# Fitting a nanobody to a ParE-like toxin

How do you grip a surface where oily side chains sit beside both acidic and basic ones? Covering the oily parts pays, but burying a charge without a partner costs. That is the problem posed by this site on a ParE-like toxin from a type II ParDE toxin-antitoxin system of Hyphomicrobiales.

Target: MEIVYLPSAVADLQWMRLYYSRVFPQGARRARQHLLATERLLADNPYAGEATGIADVREFPIRRTPFSIIYRVRSRRLEILRVWDQRGDPHKLGF

Starting nanobody: QVQLQESGGGLVQAGGSLRLSCAASGNTSNIIVMGWYRQAPGKEREFVAGISYAGRTNYADSVKGRFTISRDNAKNTVYLQMNSLKPEDTAVYYCAVQSLYLSVNGRLDTYWGQGTQVTVSS

Structures and binding changes alike are computed, not measured. Each mutant is compared with the parent sequence, the best design so far. Swaps are always in the nanobody, numbered sequentially rather than by an antibody scheme.

## 1. Positions 33 and 108

Mutant 1 swaps V to L at position 33 in CDR1 and L to Y at position 108 in CDR3. The old residues rest on target W84 and R82, respectively. Is binding predicted to strengthen, weaken or hold?

Prediction: It weakens sharply, and no reliable pose emerges. Both replacements are larger, so either may crowd the target.

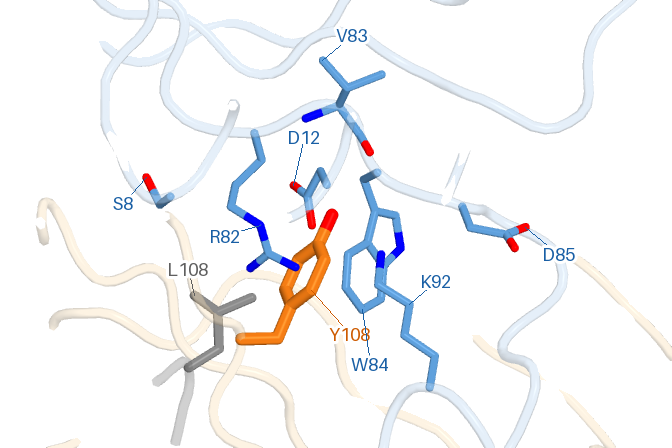
L to Y at position 108, overlaid on the parent's pose near target R82 and W84, with the old side chain gray, the new one orange and target residues blue. Here and below, any dashes link polar atoms that lie close in one sampled model; only those that persist from model to model count as bonds in the text.

## 2. Positions 52 and 100

Binder S52 in CDR2 hydrogen-bonds to target E59, while binder L100 in CDR3 lies against target I54 and L81. Would S to T at position 52 and L to V at position 100 strengthen the modelled grip?

Prediction: No, it is much weaker, with the pose uncertain. Valine may fall short of the oily patch, though the threonine could also be responsible.

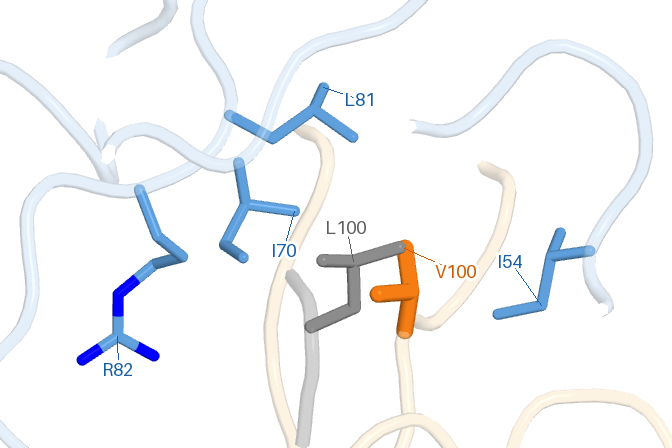
L to V at position 100, with target I54, I70 and L81.

## 3. Position 56

Binder R56 in CDR2 forms salt bridges with target E50 and E59 and leans on target P61. Is R to A at position 56 a predicted gain of affinity?

Prediction: No, affinity falls steeply, and the binder cannot be placed reliably. Alanine probably gives up both charge pairing and surface coverage, with nothing to compensate.

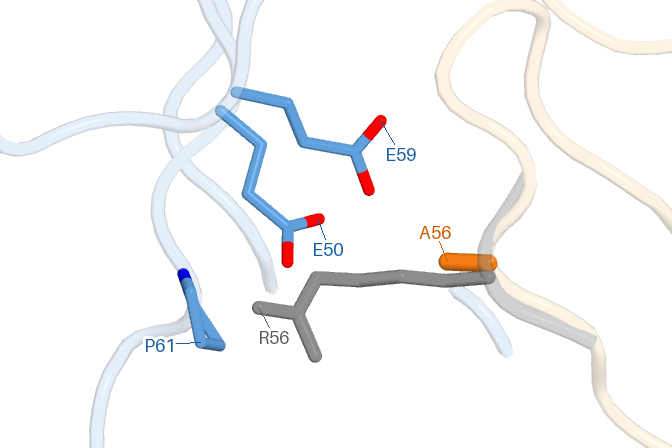
R to A at position 56, overlaid on the parent's pose beside target E50, E59 and P61.

## 4. Positions 52, 53, 56 and 99

The swaps are S to V at position 52, Y to W at 53, R to L at 56 and S to M at 99. Binder S52 and R56 engage target E59, binder Y53 covers target T52, and the binder's backbone at 99 hydrogen-bonds to target R82. Is this a stronger or weaker predicted binder?

Prediction: Far weaker, with no dependable pose. Target E59 loses two polar partners, a plausible cause among four changes.

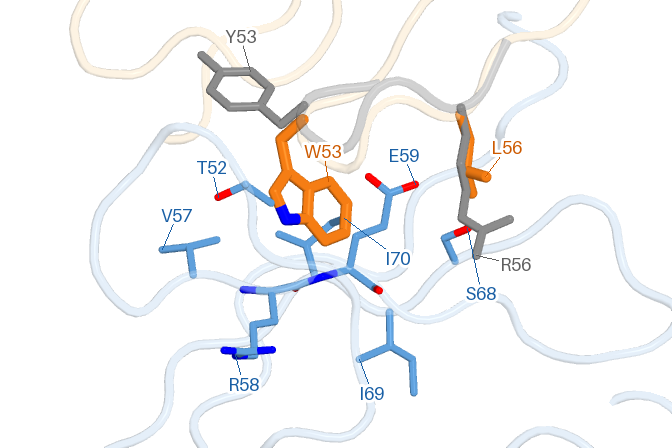
Y to W at position 53 and R to L at 56, overlaid on the parent's pose near target T52 and E59.

## 5. Positions 29, 53, 54 and 102

This mutant has S to K at position 29, Y to F at 53, A to L at 54 and L to V at 102. In order, the old residues graze target I54 and contact target T52, E59 and the P7/S8 pair. Is predicted affinity intact?

Prediction: No, it drops heavily, and the placement is doubtful. Leucine may crowd target E59, but no swap is isolated.

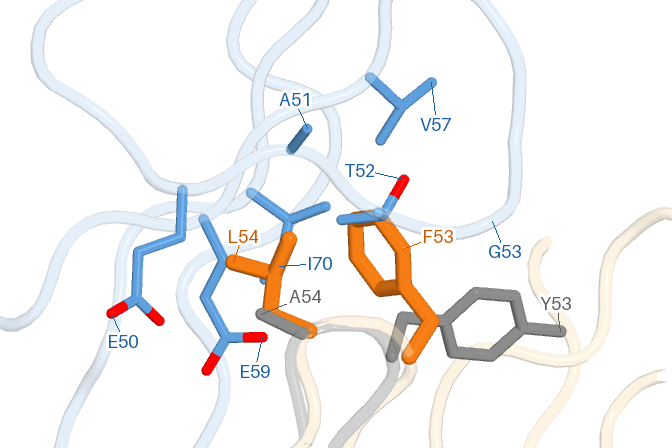
Y to F at position 53 and A to L at 54, overlaid on the parent's pose near target T52 and E59.

## 6. Position 100

Binder L100 sits against target I54 and L81. Does L to Y at position 100 strengthen, weaken or preserve modelled binding?

Prediction: It weakens it greatly, leaving no trustworthy pose. This lone swap suggests that the patch suits leucine's size and shape better than a polar-tipped ring.

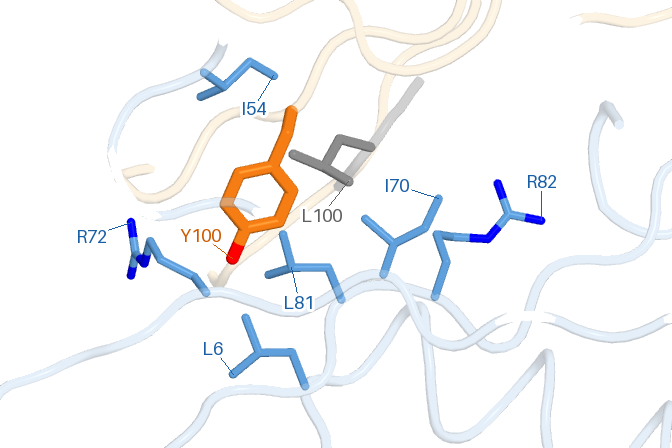
L to Y at position 100, with target I54, R72 and L81.

## 7. Positions 56 and 100

Binder R56 pairs with target E50 and E59, and binder L100 covers target I54 and L81. Would R to L at position 56 and L to E at position 100 tighten the predicted grip?

Prediction: No, it loosens severely, and the pose is unresolved. An oily group facing acids and an acid facing oily groups are both likely mismatches.

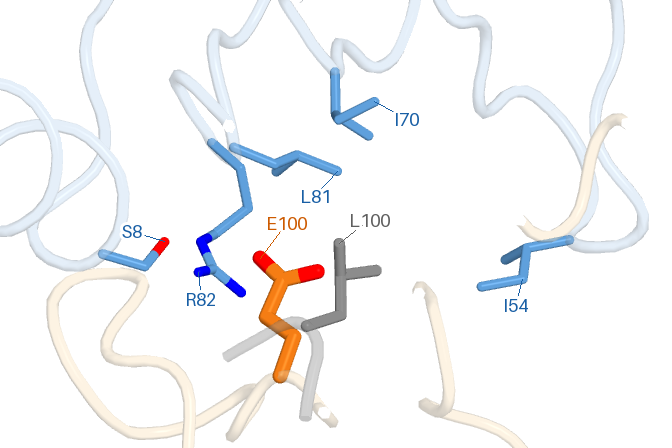
L to E at position 100, overlaid on the parent's pose near target I54 and L81.

## 8. Positions 33, 56, 99 and 100

Here the swaps are V to F at position 33, R to D at 56, S to G at 99 and L to H at 100. The old residues meet target W84, E50/E59, R82 and I54/L81, respectively. Is this a computed affinity gain?

Prediction: No, it is a large loss, without a credible pose. Aspartate may repel the target's glutamates, though any of the four could contribute.

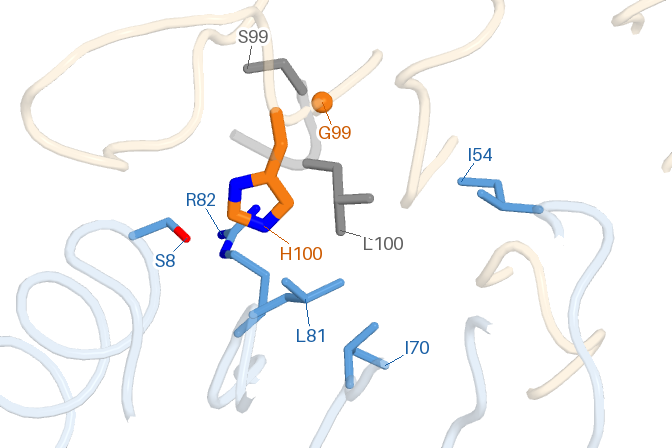
L to H at position 100 and S to G at 99, overlaid on the parent's pose near target I54, L81 and R82.

## 9. Positions 56, 98, 101 and 110

Take R to I at position 56 with three CDR3 swaps: Q to Y at 98, Y to D at 101 and T to L at 110. Binder R56 bridges the target's glutamates and binder Y101 hydrogen-bonds to target R72. Binder Q98 contacts target L93, which binder T110 only brushes. Stronger or weaker in the model?

Prediction: Neither, about on par with the parent sequence. Binder I56 rests on target E50 and binder Y98 on target W84, while positions 101 and 110 make no lasting contact. Binder N105 gains a backbone hydrogen bond to target S8. These gains may offset the lost salt bridges, so arginine at 56 is not indispensable in every setting.

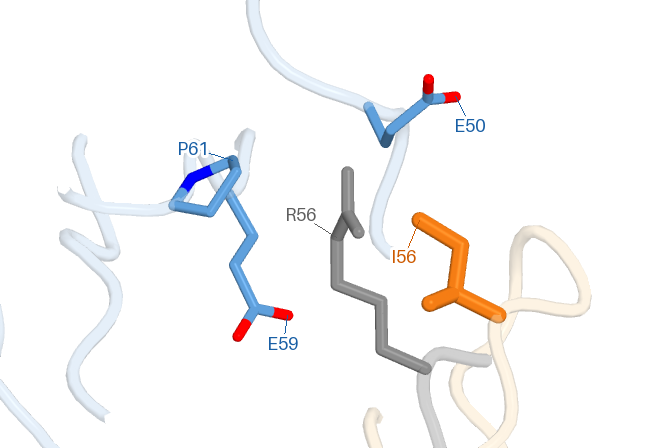
R to I at position 56, with target E50, E59 and P61.

## 10. Positions 53, 98, 99 and 108

The swaps are Y to R at position 53, Q to R at 98, S to N at 99 and L to M at 108. The first two old residues touch target T52 and L93, and the last two target R82. Does predicted affinity stay intact?

Prediction: Yes, it is about unchanged. Binder R53 hydrogen-bonds to the backbone of target T52. Binder R98 lies on target W84 and P90 and bonds to the backbone of target Q86 and G88. Binder M108 spans target R82 and W84, but position 99 loses its hold. Even with a new salt bridge from binder E44 to target K92, the extra contacts bring no net benefit.

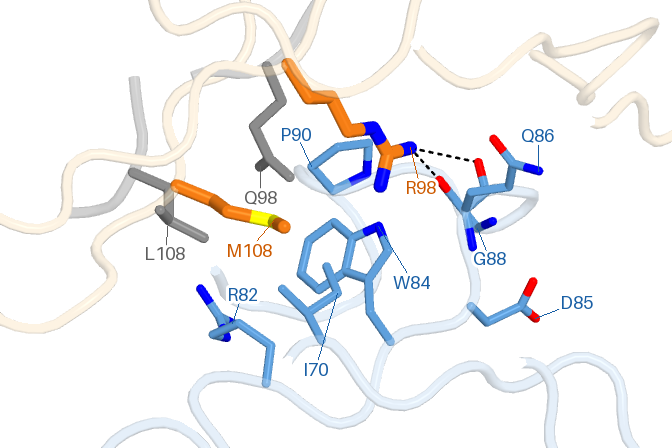
Q to R at position 98 and L to M at 108 near target R82, W84 and Q86, with the old binder overlaid on the new pose.

## 11. Position 106

Binder G106 in CDR3 has no stable contact with the target. Does G to I at position 106 strengthen, weaken or preserve computed binding?

Prediction: It strengthens it, and this mutant becomes the parent sequence. Isoleucine settles against target S8, L81 and R82. It probably covers nonpolar surface that glycine leaves bare, and may also stiffen the loop.

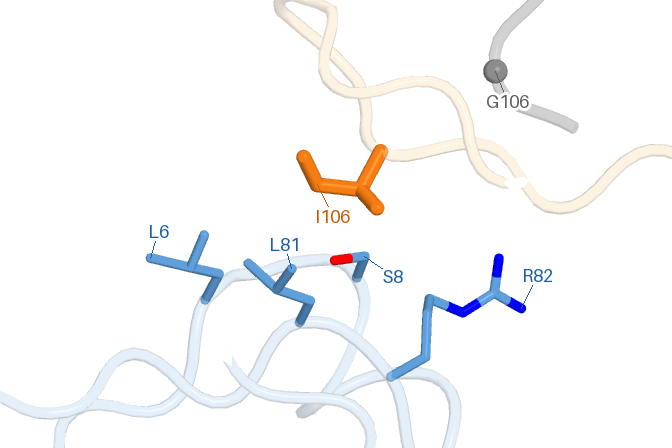
G to I at position 106 near target S8, L81 and R82, with the old binder overlaid on the new pose.

## 12. Positions 29, 31, 32 and 56

This mutant has S to R at position 29, I to V at 31, I to V at 32 and R to Y at 56. Binder I32 covers target T52 and I54, binder S29 and I31 skim the same loop, and binder R56 pairs with target E50 and E59. Would the modelled grip strengthen?

Prediction: No, it weakens greatly, and no pose is convincing. Lost charge pairing and thinner CDR1 packing are both possible causes.

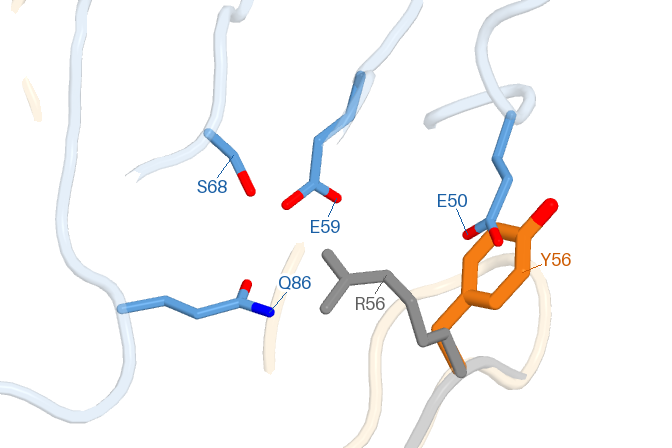
R to Y at position 56, overlaid on the parent's pose near target E50 and E59.

## 13. Position 56

Binder R56 holds its salt bridges to target E50 and E59. Is R to L at position 56, by itself, a predicted gain of affinity?

Prediction: No, affinity plunges, and the pose is unreliable. As with alanine, removing the charge without other changes seems costly, and oily bulk is no substitute.

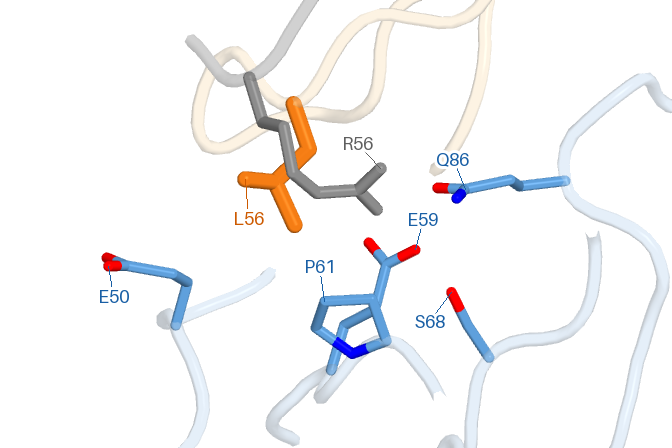
R to L at position 56, with target E50, E59 and P61.

## 14. Positions 54, 56, 98 and 107

The swaps are A to G at position 54, R to I at 56, Q to L at 98 and R to Y at 107. Binder A54 touches target E50, binder R56 bridges both glutamates, binder Q98 hydrogen-bonds to target W84, and binder R107 grazes target R82. Is the predicted binder stronger or weaker?

Prediction: Much weaker, with no settled pose. Mutant 9 tolerates the same isoleucine, so its effect apparently depends on the surrounding sequence, or the other swaps do the harm.

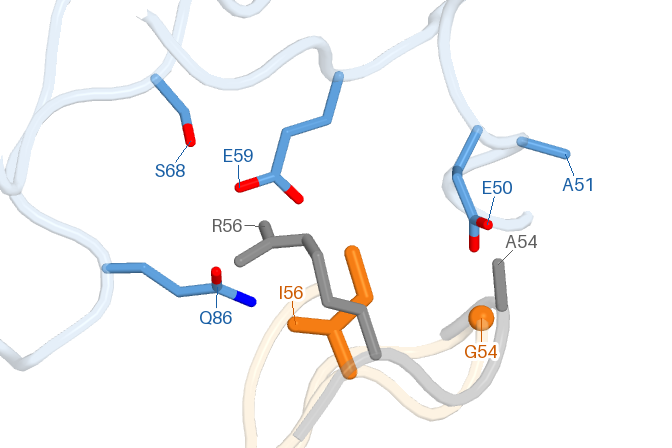
R to I at position 56 and A to G at 54, with target E50 and E59.

## 15. Position 54

Binder A54 rests against target E50. Does A to P at position 54 leave computed affinity intact?

Prediction: No, it drops sharply, and the binding position is unclear. Proline restricts the backbone and removes an amide hydrogen, which may distort CDR2 next to binder R56.

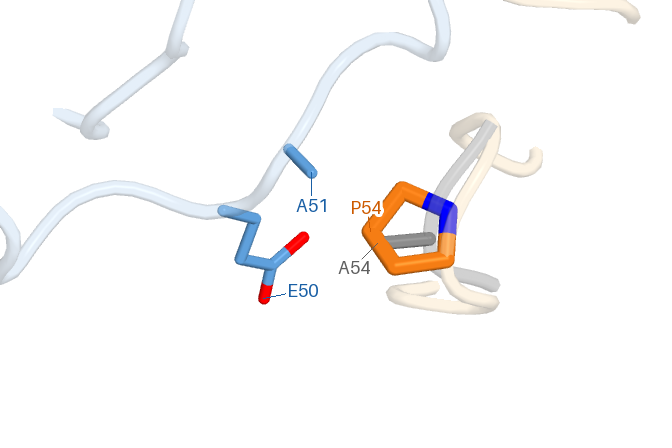
A to P at position 54, with target E50 and A51.

## 16. Positions 30, 53, 56 and 58

Now come N to L at position 30, Y to W at 53, R to A at 56 and N to I at 58. In order, the old residues brush target I54, cover target T52 and G53, bridge the target's glutamates and touch target R87. Does modelled binding strengthen, weaken or hold?

Prediction: It weakens drastically, with no secure pose. Alanine at 56 may be explanation enough, given mutant 3.

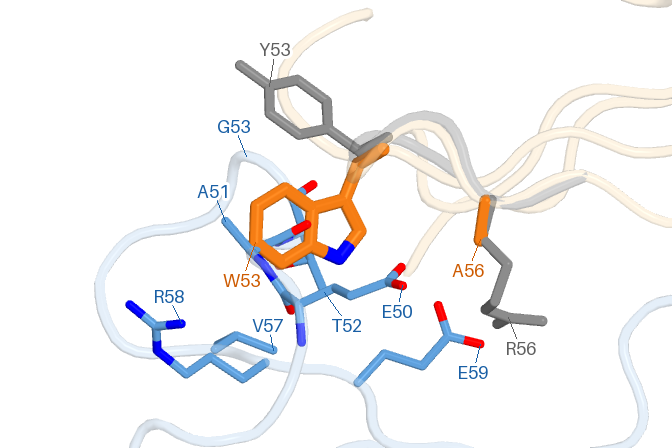
Y to W at position 53 and R to A at 56, overlaid on the parent's pose near target E50, T52 and E59.

## 17. Positions 52 and 110

In the current parent sequence, binder S52 only grazes target E50 and E59, and binder T110 contacts target L93. Would S to R at position 52 and T to L at position 110 strengthen the predicted grip?

Prediction: Yes, and both swaps carry forward. Binder R52 forms a salt bridge with target E59, lies against target E50 and hydrogen-bonds to target Q86. Binder L110 makes no lasting contact. Binder I106 adds a backbone hydrogen bond to target R82 and binder L108 reaches target I70, while binder A54 loses its contact and binder Q98 its hydrogen bond. A second positive charge at the acidic patch is the likelier cause, though it is not tested alone.

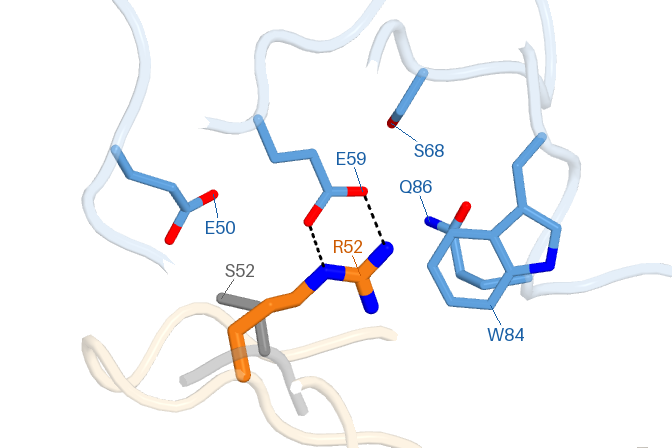
S to R at position 52, with target E50, E59 and Q86.

## 18. Positions 56, 102, 106 and 108

The swaps are R to Q at position 56, L to Y at 102, I to V at 106 and L to V at 108. Binder R56 bridges the target's glutamates, and binder L102 touches target V57. Binder I106 covers target L6, S8, L81 and R82, and binder L108 covers target I70, R82 and W84. Is this a computed affinity gain?

Prediction: No, it is a large loss. Binder Q56 scarcely reaches the glutamates, and binder Y102 shifts to target R72 and L81. Binder V106 keeps only target L81, and binder V108 only target W84. Lost charge and reach probably outweigh the new contacts elsewhere.

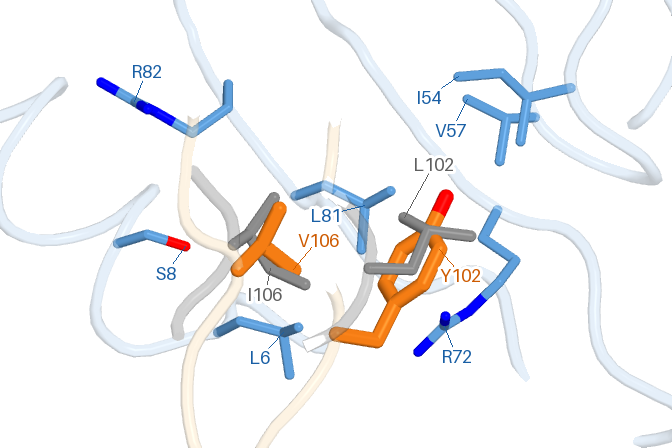
I to V at position 106 and L to Y at 102, with target V57, R72, L81 and R82.

## 19. Positions 53, 98, 103 and 107

This mutant has Y to L at position 53, Q to R at 98, S to D at 103 and R to S at 107. Binder Y53 covers target T52 and G53, and binder Q98 rests on target W84. Binder S103 has no stable contact, and binder R107 skims target R82. Stronger or weaker in the model?

Prediction: Stronger, and all four swaps are kept. Binder L53 only brushes the target, binder R98 stays on target W84, positions 103 and 107 remain peripheral, and binder Y37 loses touch with target P90. The contacts do not explain the gain.

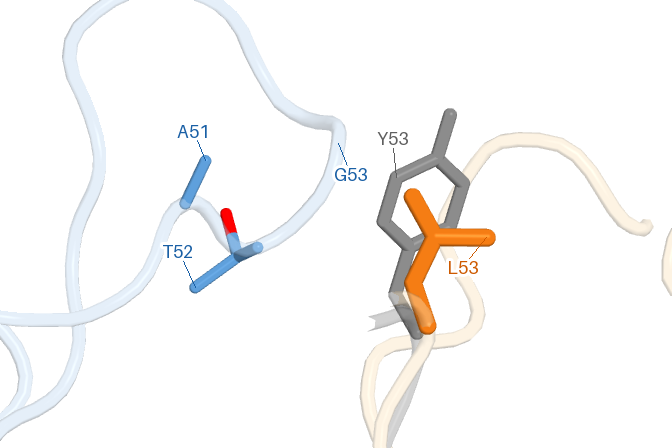
Y to L at position 53, with target T52 and G53.

## What the predictions favor

Mutant 19 is the best design overall, with a confidently modelled interface and far better predicted binding than the start. It combines the swaps from mutants 11, 17 and 19.

Final nanobody: QVQLQESGGGLVQAGGSLRLSCAASGNTSNIIVMGWYRQAPGKEREFVAGIRLAGRTNYADSVKGRFTISRDNAKNTVYLQMNSLKPEDTAVYYCAVRSLYLDVNISLDLYWGQGTQVTVSS

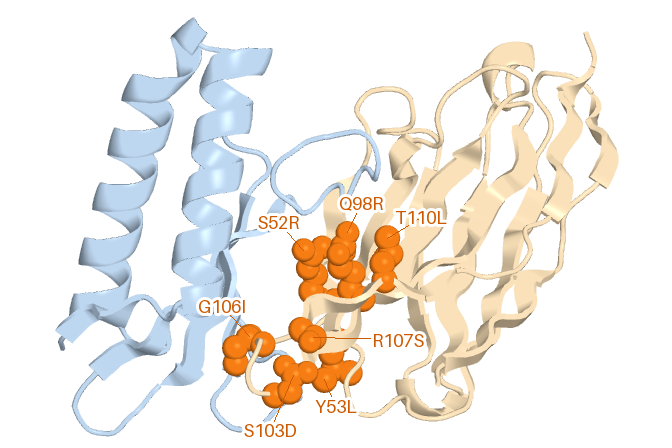
The final complex, with the target pale blue, the binder pale orange and side chains that differ from the start as orange spheres.

At the acidic patch of target E50 and E59, the predictions favor long, positive side chains: arginine at binder positions 52 and 56, both also hydrogen-bonding to target Q86.

Next door, they favor aliphatic side chains with enough reach. Binder I106, the only gain traced to a single swap, covers target L6, S8, L81 and R82. Binder L108 spans target I70, R82 and W84, while binder I32, L100 and L102 gather around target I54. Binder V33 and R98 rest on target W84, and framework residues Y37, E44 and F47 meet the target loop from R87 to H91.

The predictions argue against proline at binder position 54, tyrosine at 100 and removing the charge at 56 without compensation. With less certainty, since those swaps come in groups, they also disfavor other replacements for binder L100 and shortening positions 106 and 108 to valine.